# A nanobody against DNA polymerase III subunit beta

The surface this nanobody covered on DNA polymerase III subunit beta, from an Alphaproteobacteria bacterium, had an acidic strand region flanked by two helical patches. One patch was largely nonpolar, and the other mixed isoleucines with arginines. All structures and binding effects here were computed, and none was measured.

Target sequence: MDRDQVIRILRENAEELHAMGLAKLYLFGSIARGDAKPADVDLAFEIGGNPDFSLLTQAGAMLRIEELLGKPVDLVERDYLHPRIKNRIEAEMVEVF

Starting nanobody: DVQLVESGGGLVHPGGSLRLSCAASGRTDRIRGMGWFRQAPGKDREFVAAISRISGRTYYADSVQGRFTISRDNDKNSVYLQMNSLKPEDTAVYYCAAGFSFRYGDDEEVYDYWGRGTQVTVSS

Here is the predicted structure of the unmutated complex.
């Protein structure tokens, strides 16, 4: 599964993912770079100031995305990343929605 | 902020087992990854194991794969390290760590919070 396929599937389901609390979504990591052996689908997200966003909310969104893609997913919150890792991710990430 | 308290360290003979615990308290609502690192005398701190608070997926250092098992209890904000078939080279201070991401969980720079460590000594 390549970058364009991942982005297409996620965009087709964007309304549902927004409703789960993902205001912005970005693809990063090996799939975003086009590497030959991606292990997981790496996604970063932003919340739209939702005060009810929790560990369970994030777990639910991750599981739904795994179901949609048929692949293991790492889902990370962009604003809470350590600055060094945040810069690395932001240099390669591709906007999904 | 977040405080991490390790327990379960001690002295054990080679081939023995120990179970480490780490309890997190404070503002833990955004913590997504937790793990264990260790530092032997005269050596750099090294990765041991990590677990996702979201998925329960795990990573292990090659040197402990098959002997150590990391597990979690999200309701207690805790992680555990079951260490079996212990060897003298496992002797180290073991540190619990917590961060906002599981991704890159073998990199100590992912982790913003660290415990004070618990000593594990494997000796004849």
């Amino acid at each position: 599964m390549d970058r364009d396929q991942v982005i297409r599937i996620l965009r087709e389901n964007a309304e549902e993912l927004h409703a789960m609390g993902l205001a912005k979504l970005y693809l990063f990591g090996s799939i975003a770079r086009g590497d030959a052996k991606p292990a997981d689908v790496d996604l970063a997200f932003e919340i739209g100031g939702n005060p009810d966003f929790s560990l369970l909310t994030q777990a639910g969104a991750m599981l739904r995305i795994e179901e949609l893609l048929g692949k293991p997913v790492d889902l990370v919150e962009r604003d809470y990343l350590h600055p060094r890792i945040k810069n690395r991710i932001e240099a390669e990430m591709v906007e999904v929605f | 902020d977040v405080q991490l308290v390790e327990s379960g360290g001690g002295l054990v003979h080679p081939g023995g087992s120990l179970r480490l615990s780490c309890a997190a308290s404070g503002r833990t609502d955004r913590i997504r990854g937790m793990g264990w690192f260790r530092q032997a005398p005269g050596k750099d701190r090294e990765f041991v194991a990590a677990i996702s608070r979201i998925s329960g997926r795990t990573y292990y250092a090659d040197s402990v794969q098959g002997r150590f098992t990391i597990s979690r209890d999200n309701d207690k904000n805790s992680v555990y390290l079951q260490m079996n078939s212990l060897k003298p080279e496992d002797t180290a201070v073991y540190y619990c760590a917590a961060g906002f991401s599981f991704r890159y969980g073998d990199d100590e720079e992912v982790y913003d919070y660290w415990g004070r460590g618990t000593q594990v000594t494997v000796s004849s």

Numbering runs sequentially along each chain rather than following an antibody scheme. Mutations always refer to the binder, and each variant was built on and compared with the reference, the best design up to that point.

## CDR2 and CDR3 around the acidic strands

S55P+Y59F+F102L sharply reduced predicted binding. In CDR2, Ser55 had rested against target Met62, while Tyr59 and CDR3's Phe102 only grazed target Asp74. The variant could not be placed reliably on the target. Proline may have strained CDR2, but the mutations were not separated.

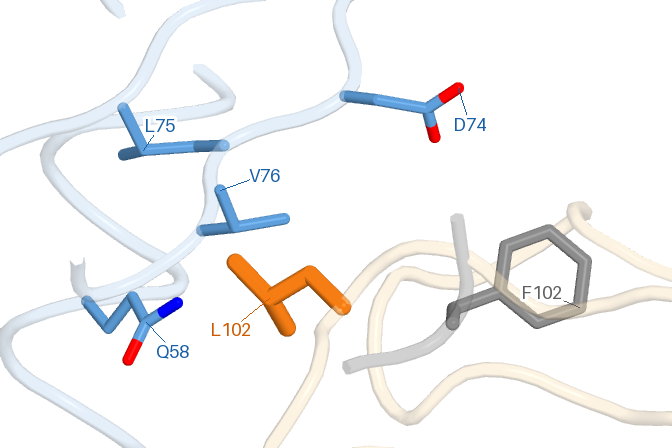
F102L laid onto the earlier pose near target Gln58, Asp74, Leu75 and Val76, with the old side chain gray, the new one orange and target residues blue. Throughout, dashed lines are the polar contacts of just the one model drawn; the text counts only contacts that most of the models share.

Predicted affinity fell steeply with D29N+S55T+Y104H, which also had no dependable pose. CDR1's Asp29 had been marginal, brushing target Leu55, but CDR3's Tyr104 had covered target Ile85 and Ile89. A smaller, more polar histidine may suit those isoleucines poorly, and threonine added a branch at the Met62 contact.

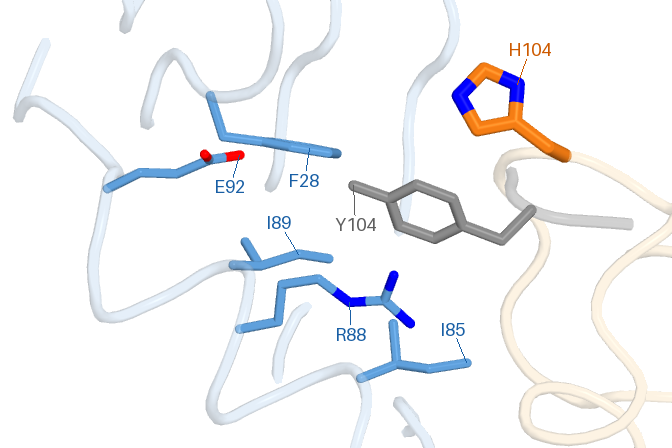
Y104H laid onto the earlier pose near target Ile85, Arg88 and Ile89.

R57P+F102Y+Y104L was predicted to be very harmful, leaving the binding mode uncertain. CDR2's Arg57 had formed salt bridges with target Asp40 and Asp74 and a hydrogen bond to the target's Val73 backbone. Proline can supply none of these, a plausible cost alongside losing the Tyr104 ring.

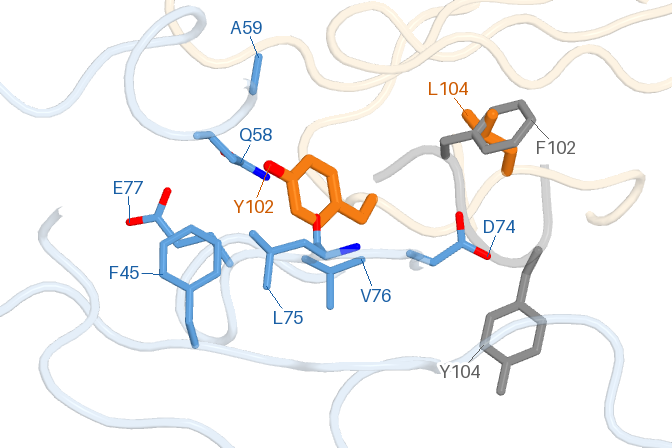
F102Y+Y104L laid onto the earlier pose near target Asp74, Leu75, Val76 and Glu77.

## CDR1 and the Leu55–Gln58 helix

With R32K+S55R+D112L, predicted binding was greatly reduced and no reliable pose emerged. CDR1's Arg32 had lain against target Leu55 and Gln58, hydrogen bonding to the latter, whereas CDR3's Asp112 only skimmed target His82. Lysine kept the charge without arginine's flat, hydrogen-bonding head, and the much larger residue at 55 could also have interfered.

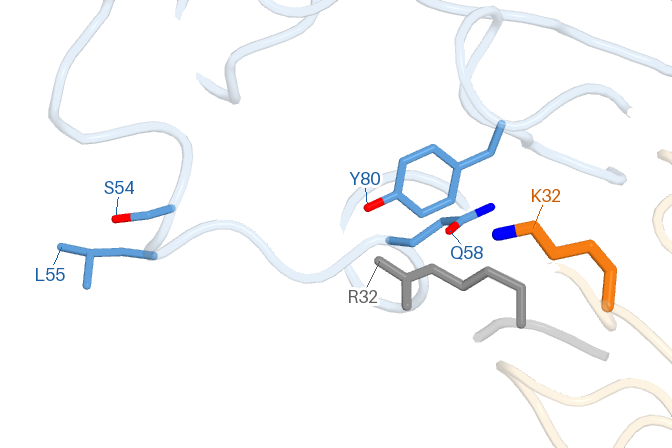
R32K near target Ser54, Leu55, Gln58 and Tyr80.

R32I alone made predicted affinity fall drastically, again without a trustworthy pose. Isoleucine might seem a fair partner for target Leu55, but it is shorter and cannot hydrogen bond to Gln58 through its side chain. Arg32 probably supplied reach and polarity that hydrophobicity could not replace.

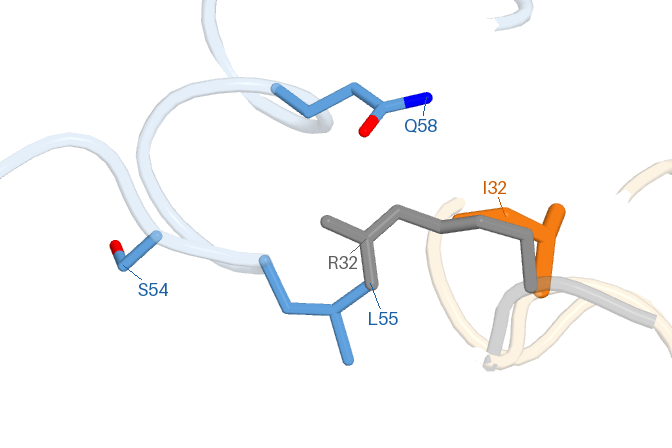
R32I near target Ser54, Leu55 and Gln58.

## The two helical flanks

D107E was predicted to be helpful and became the reference. This CDR3 position formed a salt bridge with target Arg88 both before and after. Glutamate's extra methylene may have allowed a more comfortable geometry, even though binder Arg30 lost its packing against target Glu77 and binder Val110 its contact with target Ile85.

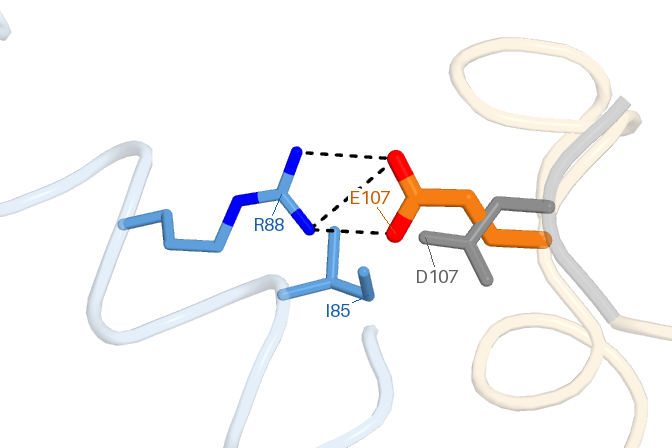
D107E near target Ile85 and Arg88.

Predicted binding was much reduced by S55N. Asparagine still met target Met62, but the interface shifted: binder Arg32 lost packing against Gln58, Arg57 its bridge to Asp74, and Tyr104 its contact with Ile85. Binder Arg103 also approached the like-charged target Arg88. New contacts from binder Ser101 to Val76 and Tyr104 to Asp40 did not compensate, suggesting little room for more than serine at 55.

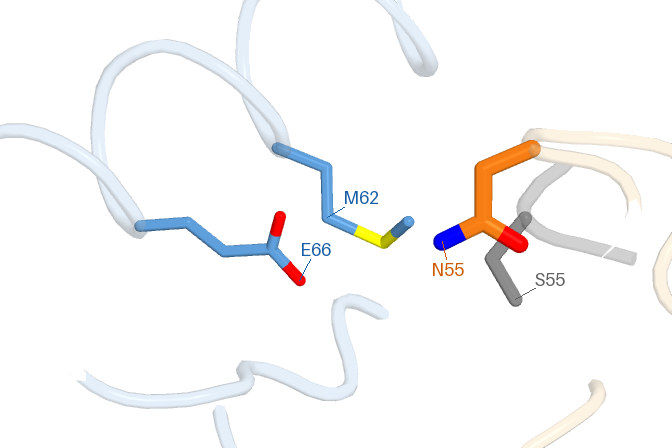
S55N near target Met62 and Glu66.

R32A+S101G+Y104F brought a large fall in predicted affinity and could not be positioned with confidence. Alanine removed the side chain that bonded to target Gln58, glycine probably loosened CDR3 near target Val76 and Leu81, and phenylalanine dropped the hydroxyl from the ring against target Ile85, Arg88 and Ile89. Given R32I, losing Arg32 might have been enough.

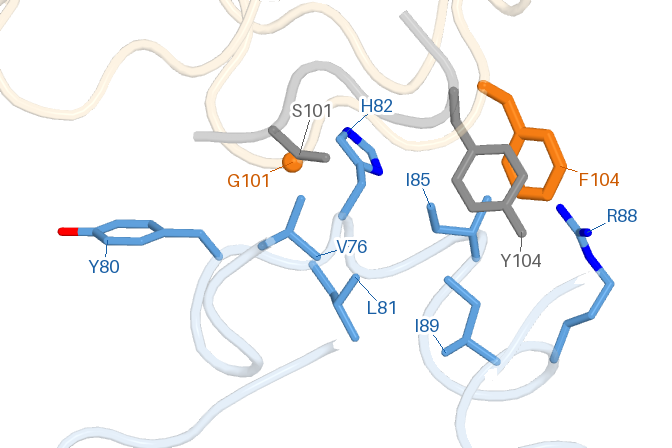
Y104F+S101G near target Val76, Leu81, Ile85, Arg88 and Ile89.

## Charged contacts and neighboring packing

R30Y+R32K+R57N was predicted to be severely harmful, with no convincing pose. CDR1's Arg30 had paired with target Glu77 and leaned on Tyr80, while Arg57 had paired with target Asp40 and Asp74. Neutral replacements could not keep those salt bridges, and Arg32 changed too, so there were several possible causes.

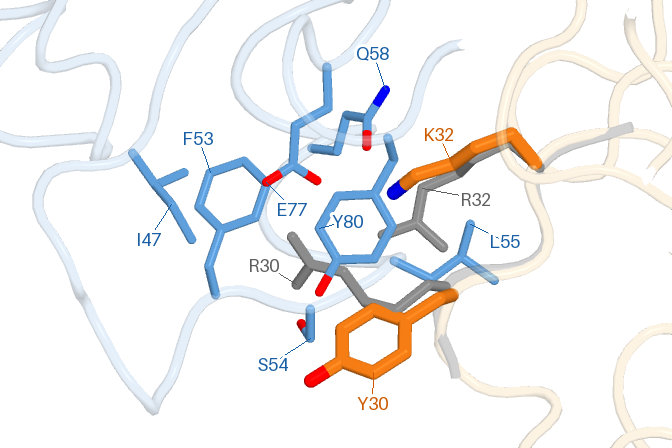
R30Y+R32K laid onto the earlier pose near target Leu55, Gln58, Glu77 and Tyr80.

Predicted affinity rose with I54L+R103K+G105A, and all three were carried forward. In CDR2, leucine covered target Leu55, Gln58, Ala59 and Met62, as isoleucine had. Lys103 kept the contact with target Phe28 and the salt bridge to Asp42 but no longer lay against Asp74. Position 105 had no steady contact either way. Elsewhere, binder Arg30 regained packing against Glu77 and Ser101 settled against Val76. A better leucine fit or a stiffer CDR3 could have contributed, but neither was isolated.

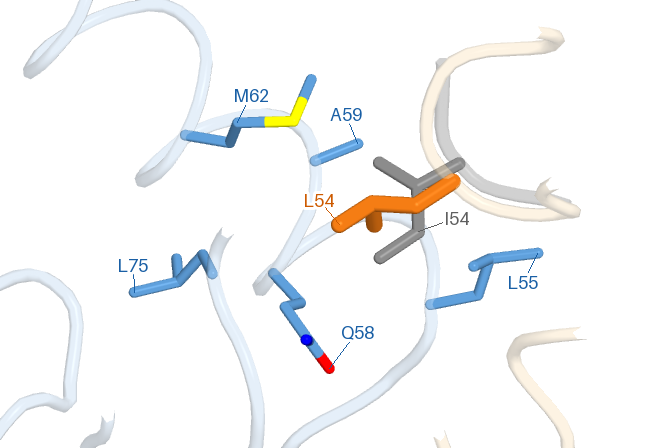
I54L near target Leu55, Gln58, Ala59, Met62 and Leu75.

S101N+Y104Q+D112N reduced predicted binding. Asn101 stayed against target Val76 and added hydrogen bonds to the backbone of Glu77 and Tyr80, and binder Lys103 gained contact with Asp74. However, Gln104 left target Ile85 and Arg88 and only grazed Asp74, while Asn112 remained peripheral. The binder's Arg57 and Glu107 lost their bridges to Asp40 and Arg88, and Arg30 its packing against Glu77. These losses apparently outweighed the new hydrogen bonds.

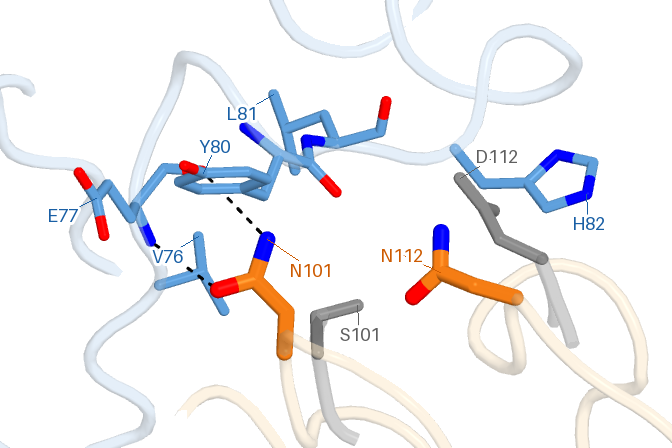
S101N+D112N near target Val76, Glu77, Tyr80, Leu81 and His82.

L54S+E107M+V110M sent predicted affinity far down, and the pose became unreliable. Serine offered little to the target's Leu55–Met62 patch that leucine had covered, and methionine at 107 could not form a salt bridge with target Arg88. The other methionine lengthened a side chain already touching target Ile85.

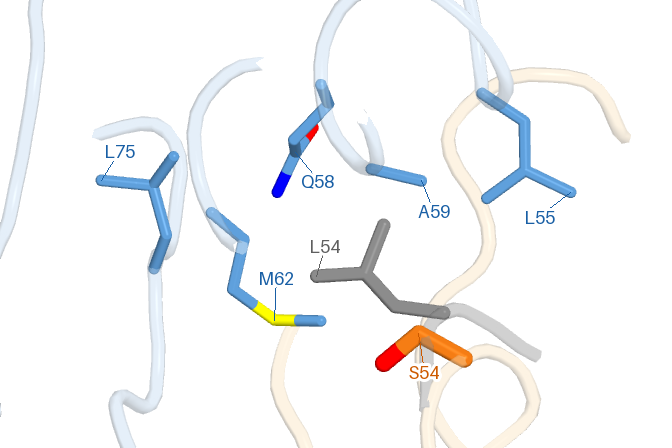
L54S near target Leu55, Gln58, Ala59 and Met62.

## CDR3 along Val76, Tyr80 and Arg88

Predicted binding was improved by F100H+S101A+V110A, making it the new reference. Histidine kept an aromatic ring against target Tyr80, and Ala101 stayed against target Val76, whose nonpolar side chain may prefer a methyl to a hydroxyl. Ala110 had only a faint contact with target Ile85, where valine had been snug. With no new partners, the contacts did not clearly explain the gain.

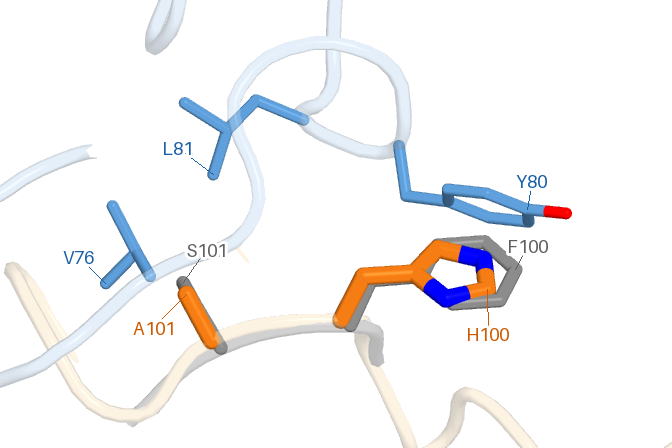
S101A+F100H near target Val76, Tyr80 and Leu81.

L54I+K103R+E107P was predicted to be strongly harmful. Ile54 lost contact with target Leu55. Arg103 kept Phe28 and Asp42 but came close to target Arg88, just as Pro107 gave up the salt bridge to that residue. Binder Tyr104 left Ile85 and Arg88, and Arg30 lost packing against Glu77, despite gaining a hydrogen bond to Tyr80; Ala101 picked up Leu81. Since Ile54 and Arg103 had worked in earlier references, proline was the main suspect, though untested alone.

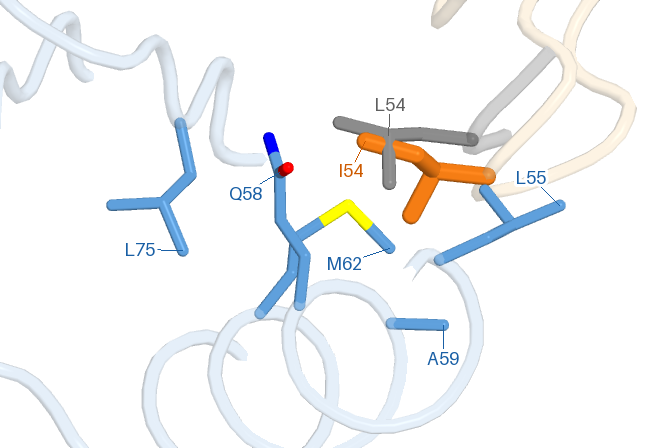
L54I near target Leu55, Gln58, Ala59 and Met62.

Predicted affinity dropped heavily for R57Y+H100I+Y104I, whose placement was uncertain. Tyrosine could not replace the positive charge facing target Asp40 and Asp74. The isoleucines removed the rings lying against target Tyr80 and against Ile85 and Arg88, where flat side chains may fit better than branched ones.

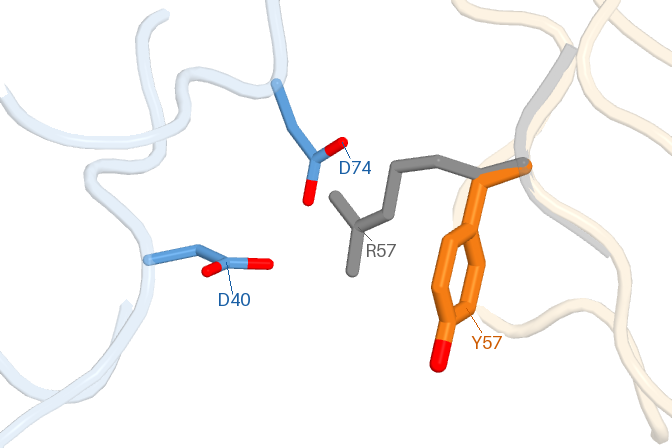
R57Y laid onto the earlier pose near target Asp40 and Asp74.

R32P+H100E+Y104L greatly reduced predicted binding and gave no dependable pose. Proline removed the arginine that bonded to target Gln58, glutamate replaced the ring against target Tyr80 with a negative charge, and leucine displaced the tyrosine at target Ile85 and Arg88. Any of these could have mattered.

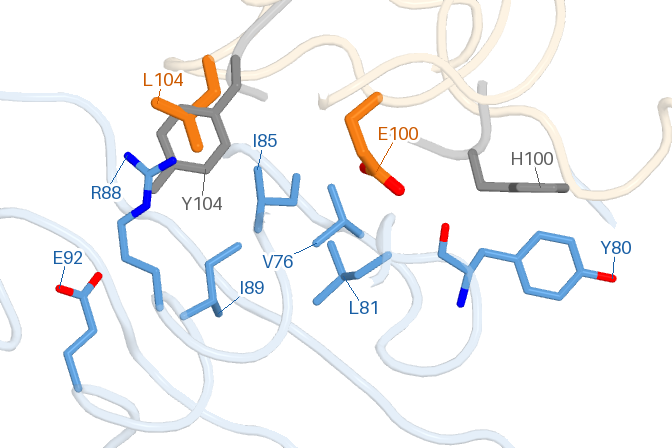
Y104L+H100E near target Tyr80, Ile85, Arg88 and Ile89.

## What the predictions favor on this surface

The best design carried I54L+F100H+S101A+R103K+G105A+D107E+V110A. Its predicted binding was greatly improved over the start, and its interface was modelled with confidence.

Final nanobody: DVQLVESGGGLVHPGGSLRLSCAASGRTDRIRGMGWFRQAPGKDREFVAAISRLSGRTYYADSVQGRFTISRDNDKNSVYLQMNSLKPEDTAVYYCAAGHAFKYADEEEAYDYWGRGTQVTVSS

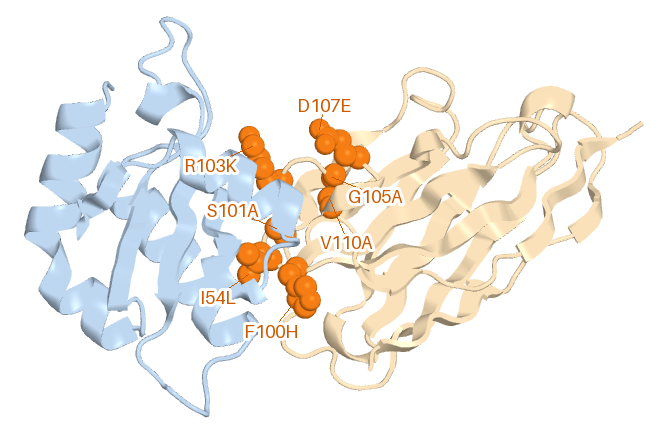
The final complex, with the target pale blue, the binder pale orange and side chains differing from the start as orange spheres.

The predictions favored matching the target's charges. Binder Arg30, Arg57 and Lys103 faced target Glu77, Asp40/Asp74 and Asp42, respectively, while binder Glu107 and Glu109 faced target Arg88 and Arg84. Glutamate over aspartate at 107 was the only gain traced to a single mutation.

On the Leu55–Met62 helix, the favored binder residues were arginine at 32, a bulky aliphatic residue at 54 and small serine at 55, with Arg53 and framework Asn74 also touching target Leu55. In CDR3, the predictions favored a ring at 100 against target Tyr80, a small residue at 101 against Val76, and tyrosine at 104 against Ile85 and Arg88.

The clearest things to avoid were R32I and S55N, each predicted to be very harmful alone. Every variant that replaced Arg57 or Tyr104, neutralized position 107 or introduced proline also fared worse, although always in combination with other mutations.